A glutamate on one of the target's strands, a negative charge among largely hydrophobic neighbors, is the landmark of this binding site. The target is a DUF4440 domain-containing protein from Pseudomonadota, and the binder is a nanobody. Nothing here is measured: every structure and every effect on binding is a prediction.

Target sequence: MLKNKIAYSALLIATFFISFNAHSEEARIENAEERQVMSLINKMTSSLQRGDIEKVMSTYEEGAIVMFEPGMALADREVSAQIFQEMAALKPEVTYSGHEVFIAGNIAMHISPWSMKGKTPDGQEVKQSGLSVAILRRQKDGDWKMIIDNPYASRLEN

Starting nanobody: QVQLVESGGGLVRPGGSLRLSCAASGSSVSDYSMGWYRQAPGKQRELVARILSEDVPYYADSVKGRFTISRDNAKNAVYLQMNSLKPEDTAVYYCNAAIPGVLPVEYWGQGTQVTVSS

Modelled complex:
Amino acid sequence: MLKNKIAYSALLIATFFISFNAHSEEARIENAEERQVMSLINKMTSSLQRGDIEKVMSTYEEGAIVMFEPGMALADREVSAQIFQEMAALKPEVTYSGHEVFIAGNIAMHISPWSMKGKTPDGQEVKQSGLSVAILRRQKDGDWKMIIDNPYASRLEN
Amino acid sequence: QVQLVESGGGLVRPGGSLRLSCAASGSSVSDYSMGWYRQAPGKQRELVARILSEDVPYYADSVKGRFTISRDNAKNAVYLQMNSLKPEDTAVYYCNAAIPGVLPVEYWGQGTQVTVSS
């Protein structure tokens, strides 16, 4: 009777320890993938702010859809690159006021309120803001790329 | 500040053509991303065509191959050539001058009516 109670106590401790380790490893892996998604978003933003349009485009899959204004879904990489070049000419300073990342298999969703300050070449100040929703796909090499980029996700709230 | 005045609207039969003009004053059209929008009764305003600062055009799918946007910096004007017009092209057409890379909150013309009907 006493040996059976000791065996139960040892088993419960070992069971808890194994479950704790498995849960901690899953959280560590998910956090690492969330950091990878965040790194891709930051690469796009910093590349845009530097005017490195080739690096901006490298954060998108070939067939990615980008929405440059409400209702304007573009898959044409040449036109998208030209619009990013116009945006970069504003010397934009982009600020995110928070991030949420959701990962389901090979798909990630990044949600963030954003704001931008910029200035035209002739010195006119410009400001924009919105709610960004980006959908990303895991690539075969383990990197992430955007497949849908909608910085105007709140347009239907009216 | 740029001011925009549209002209060239009117009544036309299906399959016909119209050329819309947008005359700008106060600033050069070359400083803006110039666009044409339209609004039919009971519908939201929609982008029809945009010409970027390097003369790269964009067209909505519904008008691609039928409409052509162009810019004439010497005349400080933007044009929309509309061919093969359909009843569903009936709308008020607006010229827009947007700061490149910025949503088109400003500057709008008054609009010109296009009616495609038998």

Numbering is sequential along each chain, with no antibody scheme applied. The landmark is the target's E69, which takes a hydrogen bond from the binder's framework Y37 and a salt bridge from its R50 in CDR2. A second target glutamate, E86, lies on a helix nearby. Each trial edits the parent, meaning the best design so far. Edited residues are always the binder's, and the residues they contact are the target's.

Do Y58→A and I99→L improve the fit to the target? Y58 in CDR2 rests on M72 and L74, and I99 in CDR3 touches T120. No, predicted binding worsens, and the parent stays. A58 contacts only V79, while L99 just grazes T120 and Q124. Losing the ring probably uncovers a hydrophobic patch, though either edit could contribute.

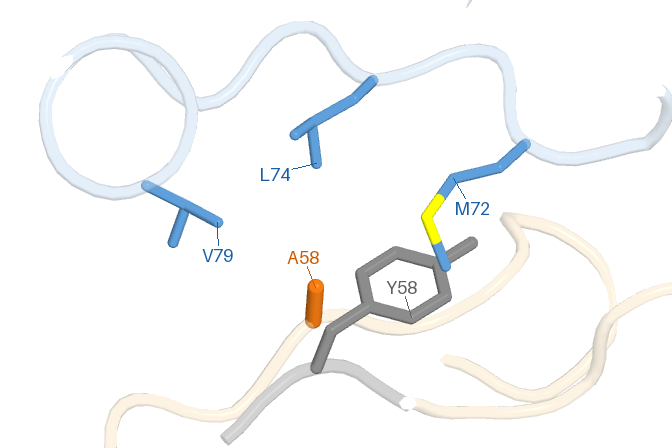
Y58→A beside target M72, L74 and V79, with the old side chain gray, the new one orange and target residues blue. Here and below, any dashes link polar atoms that lie close in one sampled model; the text goes by what most predictions agree on, which may be fewer bonds.

Are P100→R and P104→M worth making? These CDR3 prolines lie against E86 and E69, respectively. Probably, yes: a gain in binding is predicted, and both carry forward. R100 adds a salt bridge to E86, and M104 reaches P70, Q128 and Y152. Pairing a charge and extending a nonpolar side chain may both help.

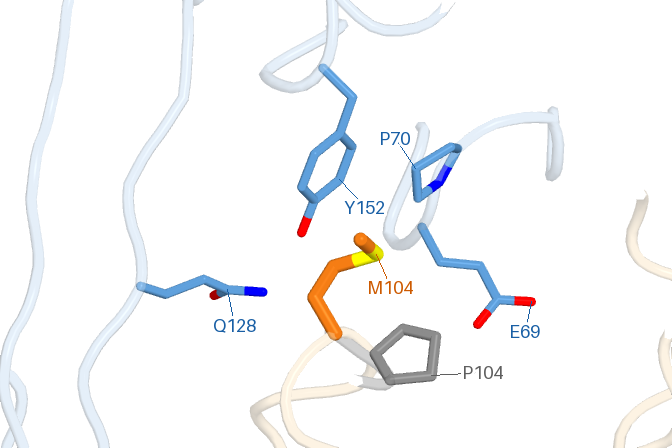
P104→M with target E69, P70, Q128 and Y152, the old binder laid onto the new pose.

Does the set S53→L, I99→Q and L103→I enhance affinity, reduce it or leave it alone? S53 in CDR2 hydrogen-bonds to E86 and touches Q82, I99 now meets V126, and L103 in CDR3 lies on F68 and E69. It sharply reduces predicted affinity and is dropped. The variant has no reliable placement, so contacts cannot explain the loss, although leucine could not make the serine's side-chain hydrogen bond.

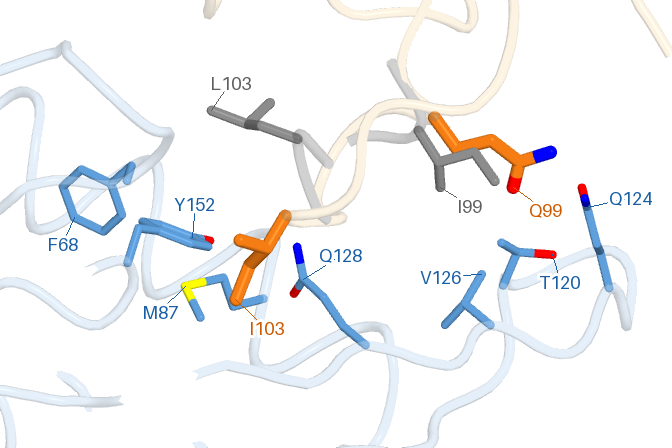
L103→I and I99→Q laid onto the parent's pose, near target F68, T120, V126 and Q128.

Can a variant with S53→D, V56→I and R100→Y out-bind the parent? S53 and R100 both engage E86, while V56 in CDR2 touches V79. No, it is predicted to fall far short, and the parent stays. Its position on the target is uncertain. Removing a positive partner of E86 while bringing a negative charge close is a plausible cause.

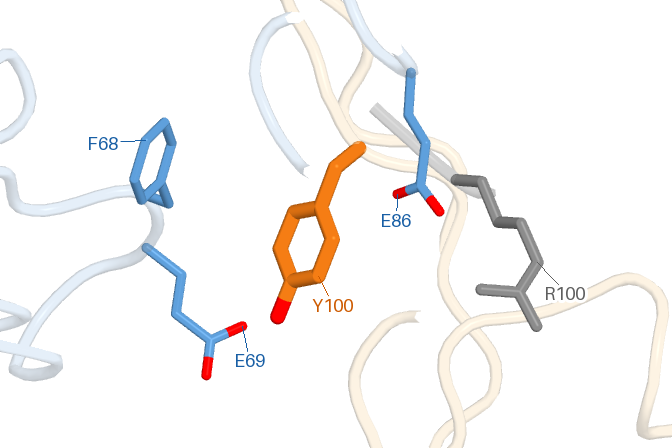
R100→Y laid onto the parent's pose, with target F68, E69 and E86.

Could V56→I, V102→F and L103→F weaken the interaction? V56 touches V79, V102 in CDR3 sits among L90, M116, V126 and Q128, and L103 meets F68 and E69. Unlikely; the prediction is stronger binding, and all three join the parent. I56 still touches V79. F102 keeps the valine's contacts and adds M87, P92, K117 and G118, while F103 adds M72 and I83. The rings seem to fill hydrophobic space that the smaller side chains left open.

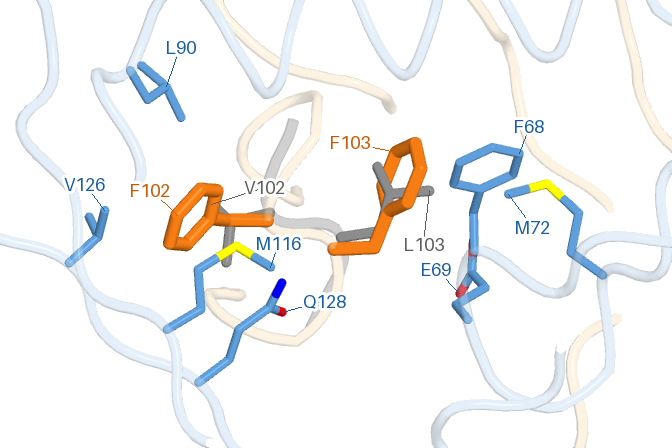
V102→F and L103→F among target F68, E69, M72, L90, M116, V126 and Q128.

Do S53→G, R100→D and F102→V make the surfaces more complementary? S53 and R100 hold E86, and F102 fills the pocket around L90 and M116. No, modelled binding is much worse, and none is kept. G53 loses the hydrogen bond, D100 puts its negative charge near E86, and V102 only brushes Q128. Repulsion and an emptied pocket probably compound each other.

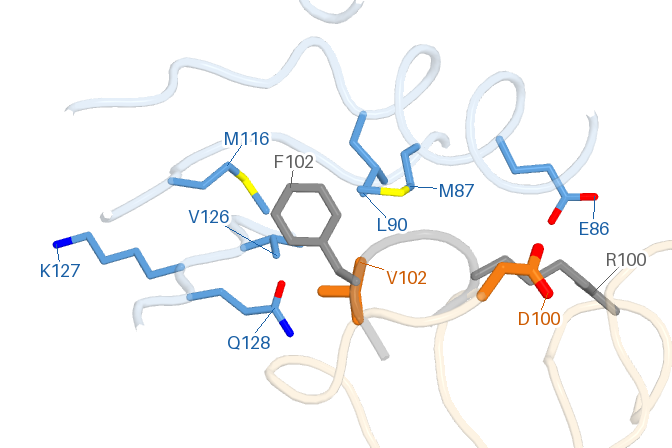
F102→V and R100→D with target E86, M87, L90, M116 and Q128.

Is it worth trying L52→D, S53→D and Y107→K? L52 in CDR2 lies against M72 and I83, S53 bonds to E86, and Y107 in CDR3 hydrogen-bonds to Q124. Probably not; binding is predicted to fall steeply, so the parent stands. No dependable complex emerges. Aspartates would likely be ill suited to both the hydrophobic patch and the neighborhood of E86.

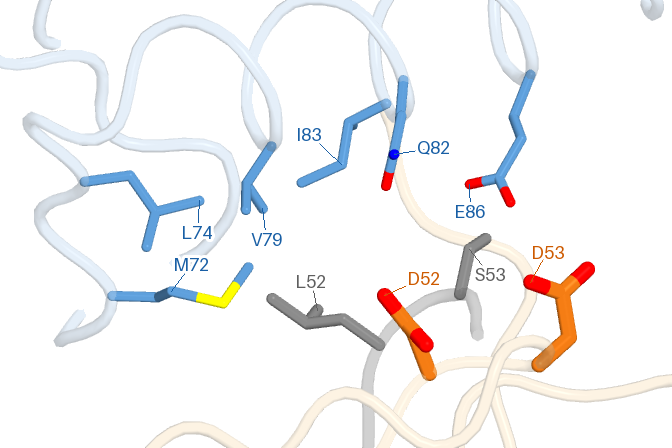
L52→D and S53→D laid onto the parent's pose, near target M72, V79, I83 and E86.

How should L52→I, Y58→F and E106→R be classed for affinity? L52 touches M72 and I83. Y58 covers M72 and L74 and hydrogen-bonds to the backbone of G71 and A73, while E106 in CDR3 has no lasting contact. Together they are predicted to enhance affinity, and they carry forward. I52 adds V79, F58 keeps the ring's packing without the hydrogen bonds, and R106 forms a salt bridge with E69. The charge reversal is an appealing explanation, but it is not tested alone.

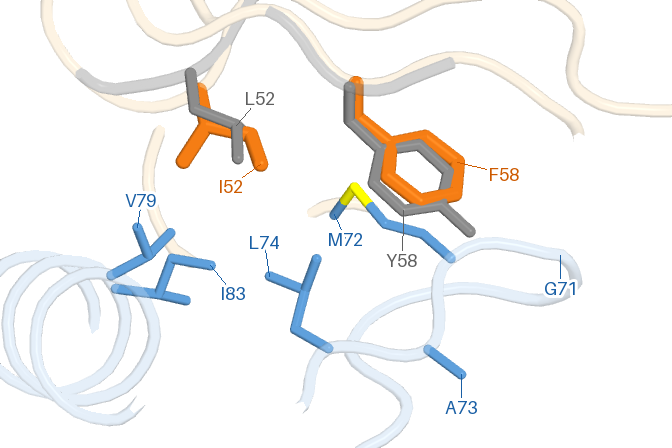
Y58→F and L52→I with target G71, M72, A73, L74, V79 and I83.

Can F58→L with I99→A bind more tightly than the parent? F58 spans G71, M72 and L74, and I99 touches T120. No, it trails far behind in predicted binding and is set aside. L58 keeps M72 and L74 but loses G71, and A99 makes no steady contact. The binder's M104 also loses its backbone hydrogen bond to Q128, suggesting that trimming these side chains unsettles CDR3.

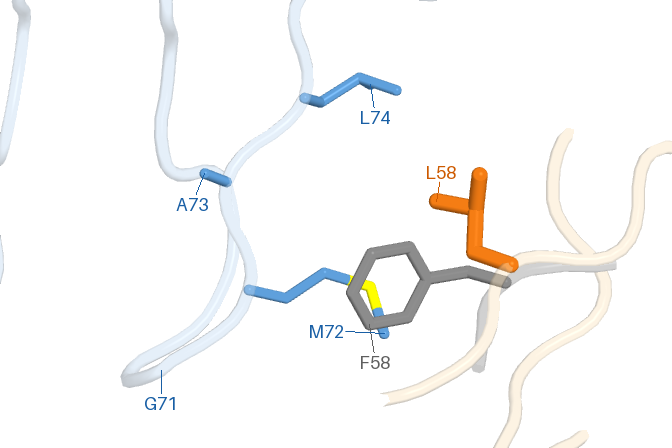
F58→L against target G71, M72, A73 and L74.

Might R50→G, F58→Q and Y107→F loosen the interaction? R50 pairs with E69 and touches M72, F58 covers the G71 to L74 stretch, and Y107 bonds to Q124. Yes, the expected weakening is large, and the parent is retained. G50 and F107 lose steady contact, and Q58 touches only M72. A salt bridge, a hydrogen bond and ring packing vanish together, and each may matter.

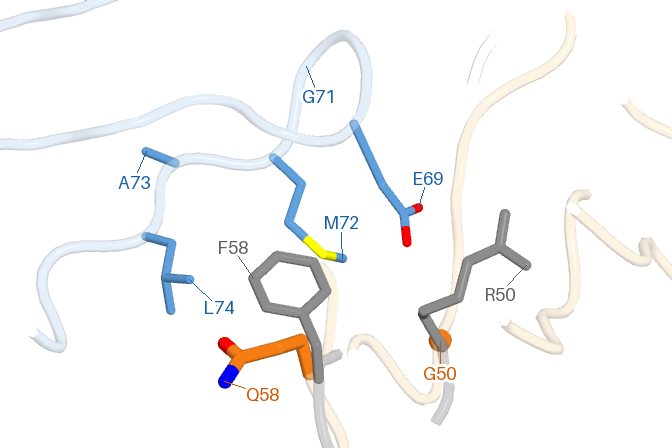
F58→Q and R50→G with target E69, G71, M72 and L74.

Do F102→E and F103→M give a closer fit? F102 occupies the pocket lined by M87, L90 and M116, while F103 contacts F68, E69, M72 and I83. No, predicted binding worsens greatly, and both are discarded. E102 retains just V126 and Q128, and M103 just E69. A carboxylate probably suits the oily pocket poorly, and methionine seems unable to cover what the ring does.

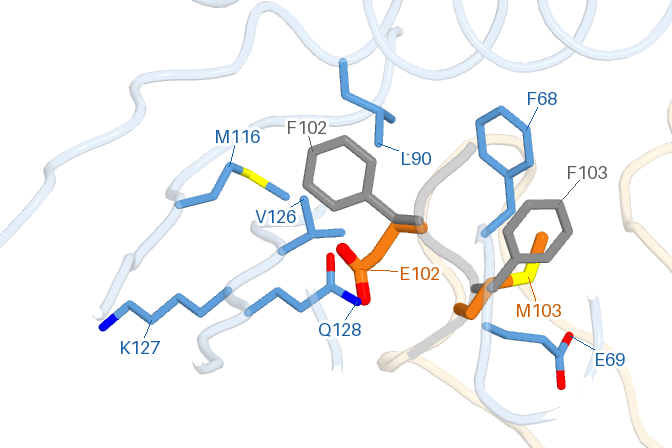
F102→E and F103→M with target F68, E69, L90, M116, V126 and Q128.

Would I52→L, I99→T and G101→R pay off? I52 touches M72, V79 and I83, I99 meets T120, and G101 in CDR3 lightly skims I83, E86, M87 and Q128. Probably not; a large drop in binding is predicted, and the parent stays. The variant cannot be placed with confidence. Leucine at 52 served in earlier parents, so suspicion falls more on the CDR3 edits, perhaps on crowding by arginine.

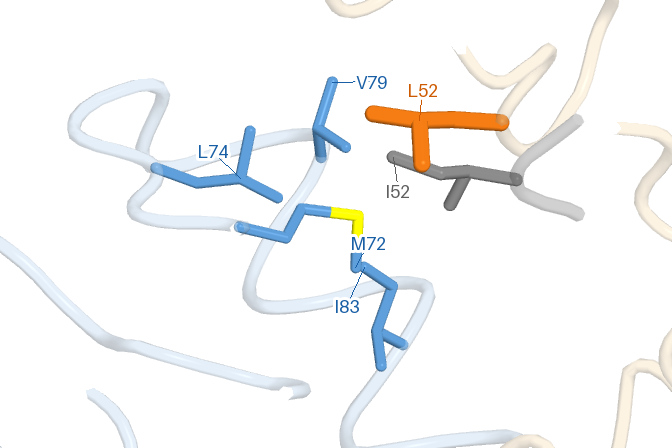
I52→L with target M72, L74, V79 and I83.

Are I52→Q, R100→H and G101→L enhancing, reducing or neutral for affinity? I52 sits on the M72, V79 and I83 patch, R100 pairs with E86, and G101 lies close to that helix. They are strongly reducing, by prediction, and are not kept. The binder shifts, and Q52 retains only I83. H100 trades the salt bridge for a hydrogen bond to the backbone of M87, while L101 meets F68, M72 and I83. These new contacts apparently cannot repay the disturbed fit.

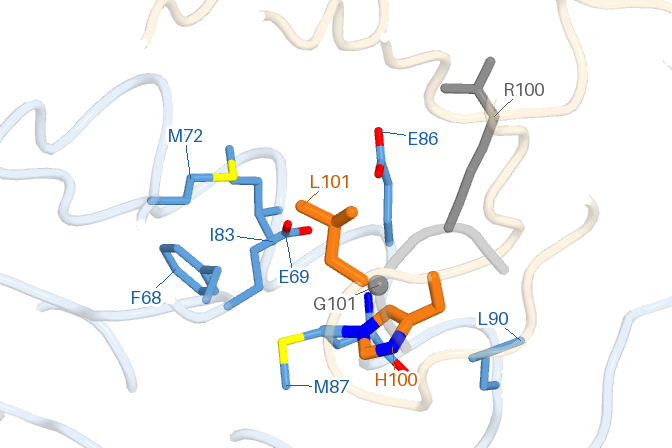
R100→H and G101→L with target F68, M72, I83, E86, M87 and L90.

Can I52→S, F103→L and Y107→D together outdo the parent? I52 and F103 share M72 and I83, and Y107 bonds to Q124. No, predicted binding falls well short, leaving the parent in place. With no trustworthy pose, the cause is uncertain, but shrinking both hydrophobic side chains may leave their shared patch bare.

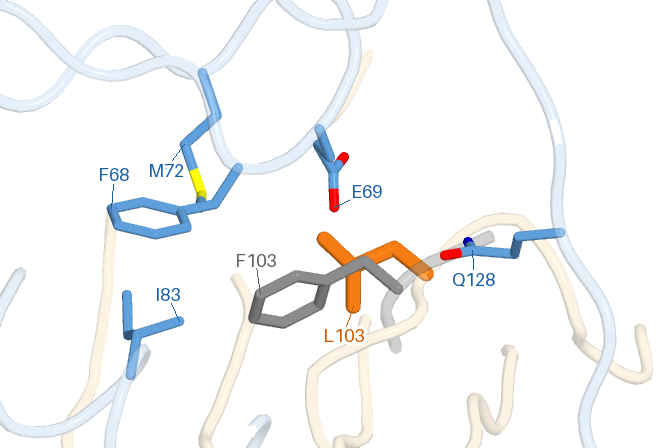
F103→L with target F68, E69, M72, I83 and Q128.

Could S53→E, F58→P and F102→Y cost binding strength? S53 hydrogen-bonds to Q82 and E86, F58 covers G71, M72 and L74, and F102 fills its pocket. Yes, the predicted loss is large, and the edits are dropped. E53 only brushes Q82, and P58 loses G71. Y102 bonds to the backbone of K127 but gives up M87, K117 and G118. Its hydroxyl may reposition the ring, though the CDR2 edits could explain the loss just as well.

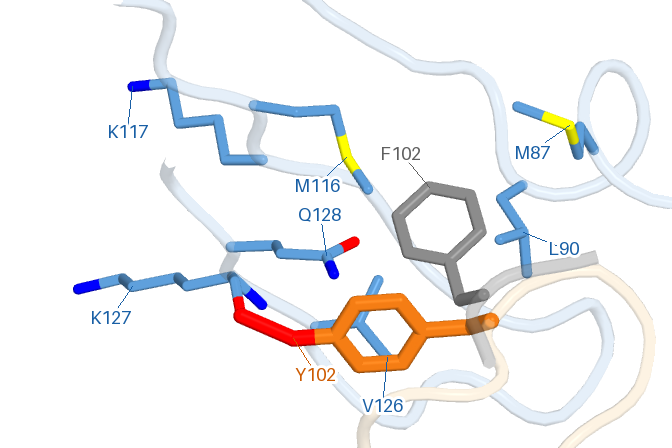
F102→Y with target M87, L90, M116, K117, V126, K127 and Q128.

The best design overall is the parent that emerges from the eighth trial. It carries L52→I, V56→I, Y58→F, P100→R, V102→F, L103→F, P104→M and E106→R. Its modelled interface is confident, and it is predicted to bind far better than the starting nanobody.

Final nanobody: QVQLVESGGGLVRPGGSLRLSCAASGSSVSDYSMGWYRQAPGKQRELVARIISEDIPFYADSVKGRFTISRDNAKNAVYLQMNSLKPEDTAVYYCNAAIRGFFMVRYWGQGTQVTVSS

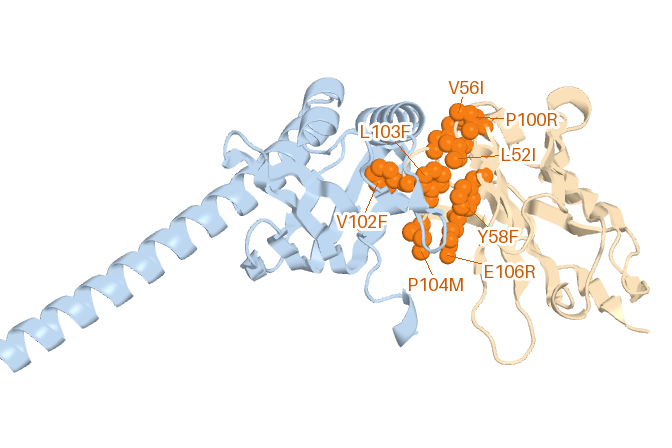
The whole final complex, with the target pale blue, the binder pale orange and the side chains that differ from the start as orange spheres.

Because the edits come in groups, the preferences at single positions are inferences. The predictions favor positive partners for the target's two glutamates: the binder's R50 and R106 for E69, and R100 for E86, supported by hydrogen bonds from Y37 and S53. They also favor broad hydrophobic cover, with phenylalanine at 102 in the M87, L90 and M116 pocket, phenylalanine at 103 over F68, M72 and I83, and an aromatic ring at 58 on M72 and L74. Branched nonpolar side chains suit 52, 56 and 99, methionine suits 104, and tyrosine at 107 keeps a bond to Q124. The predictions disfavor acidic residues near E86, small or polar replacements on the hydrophobic patches, and bulk in place of the binder's G101.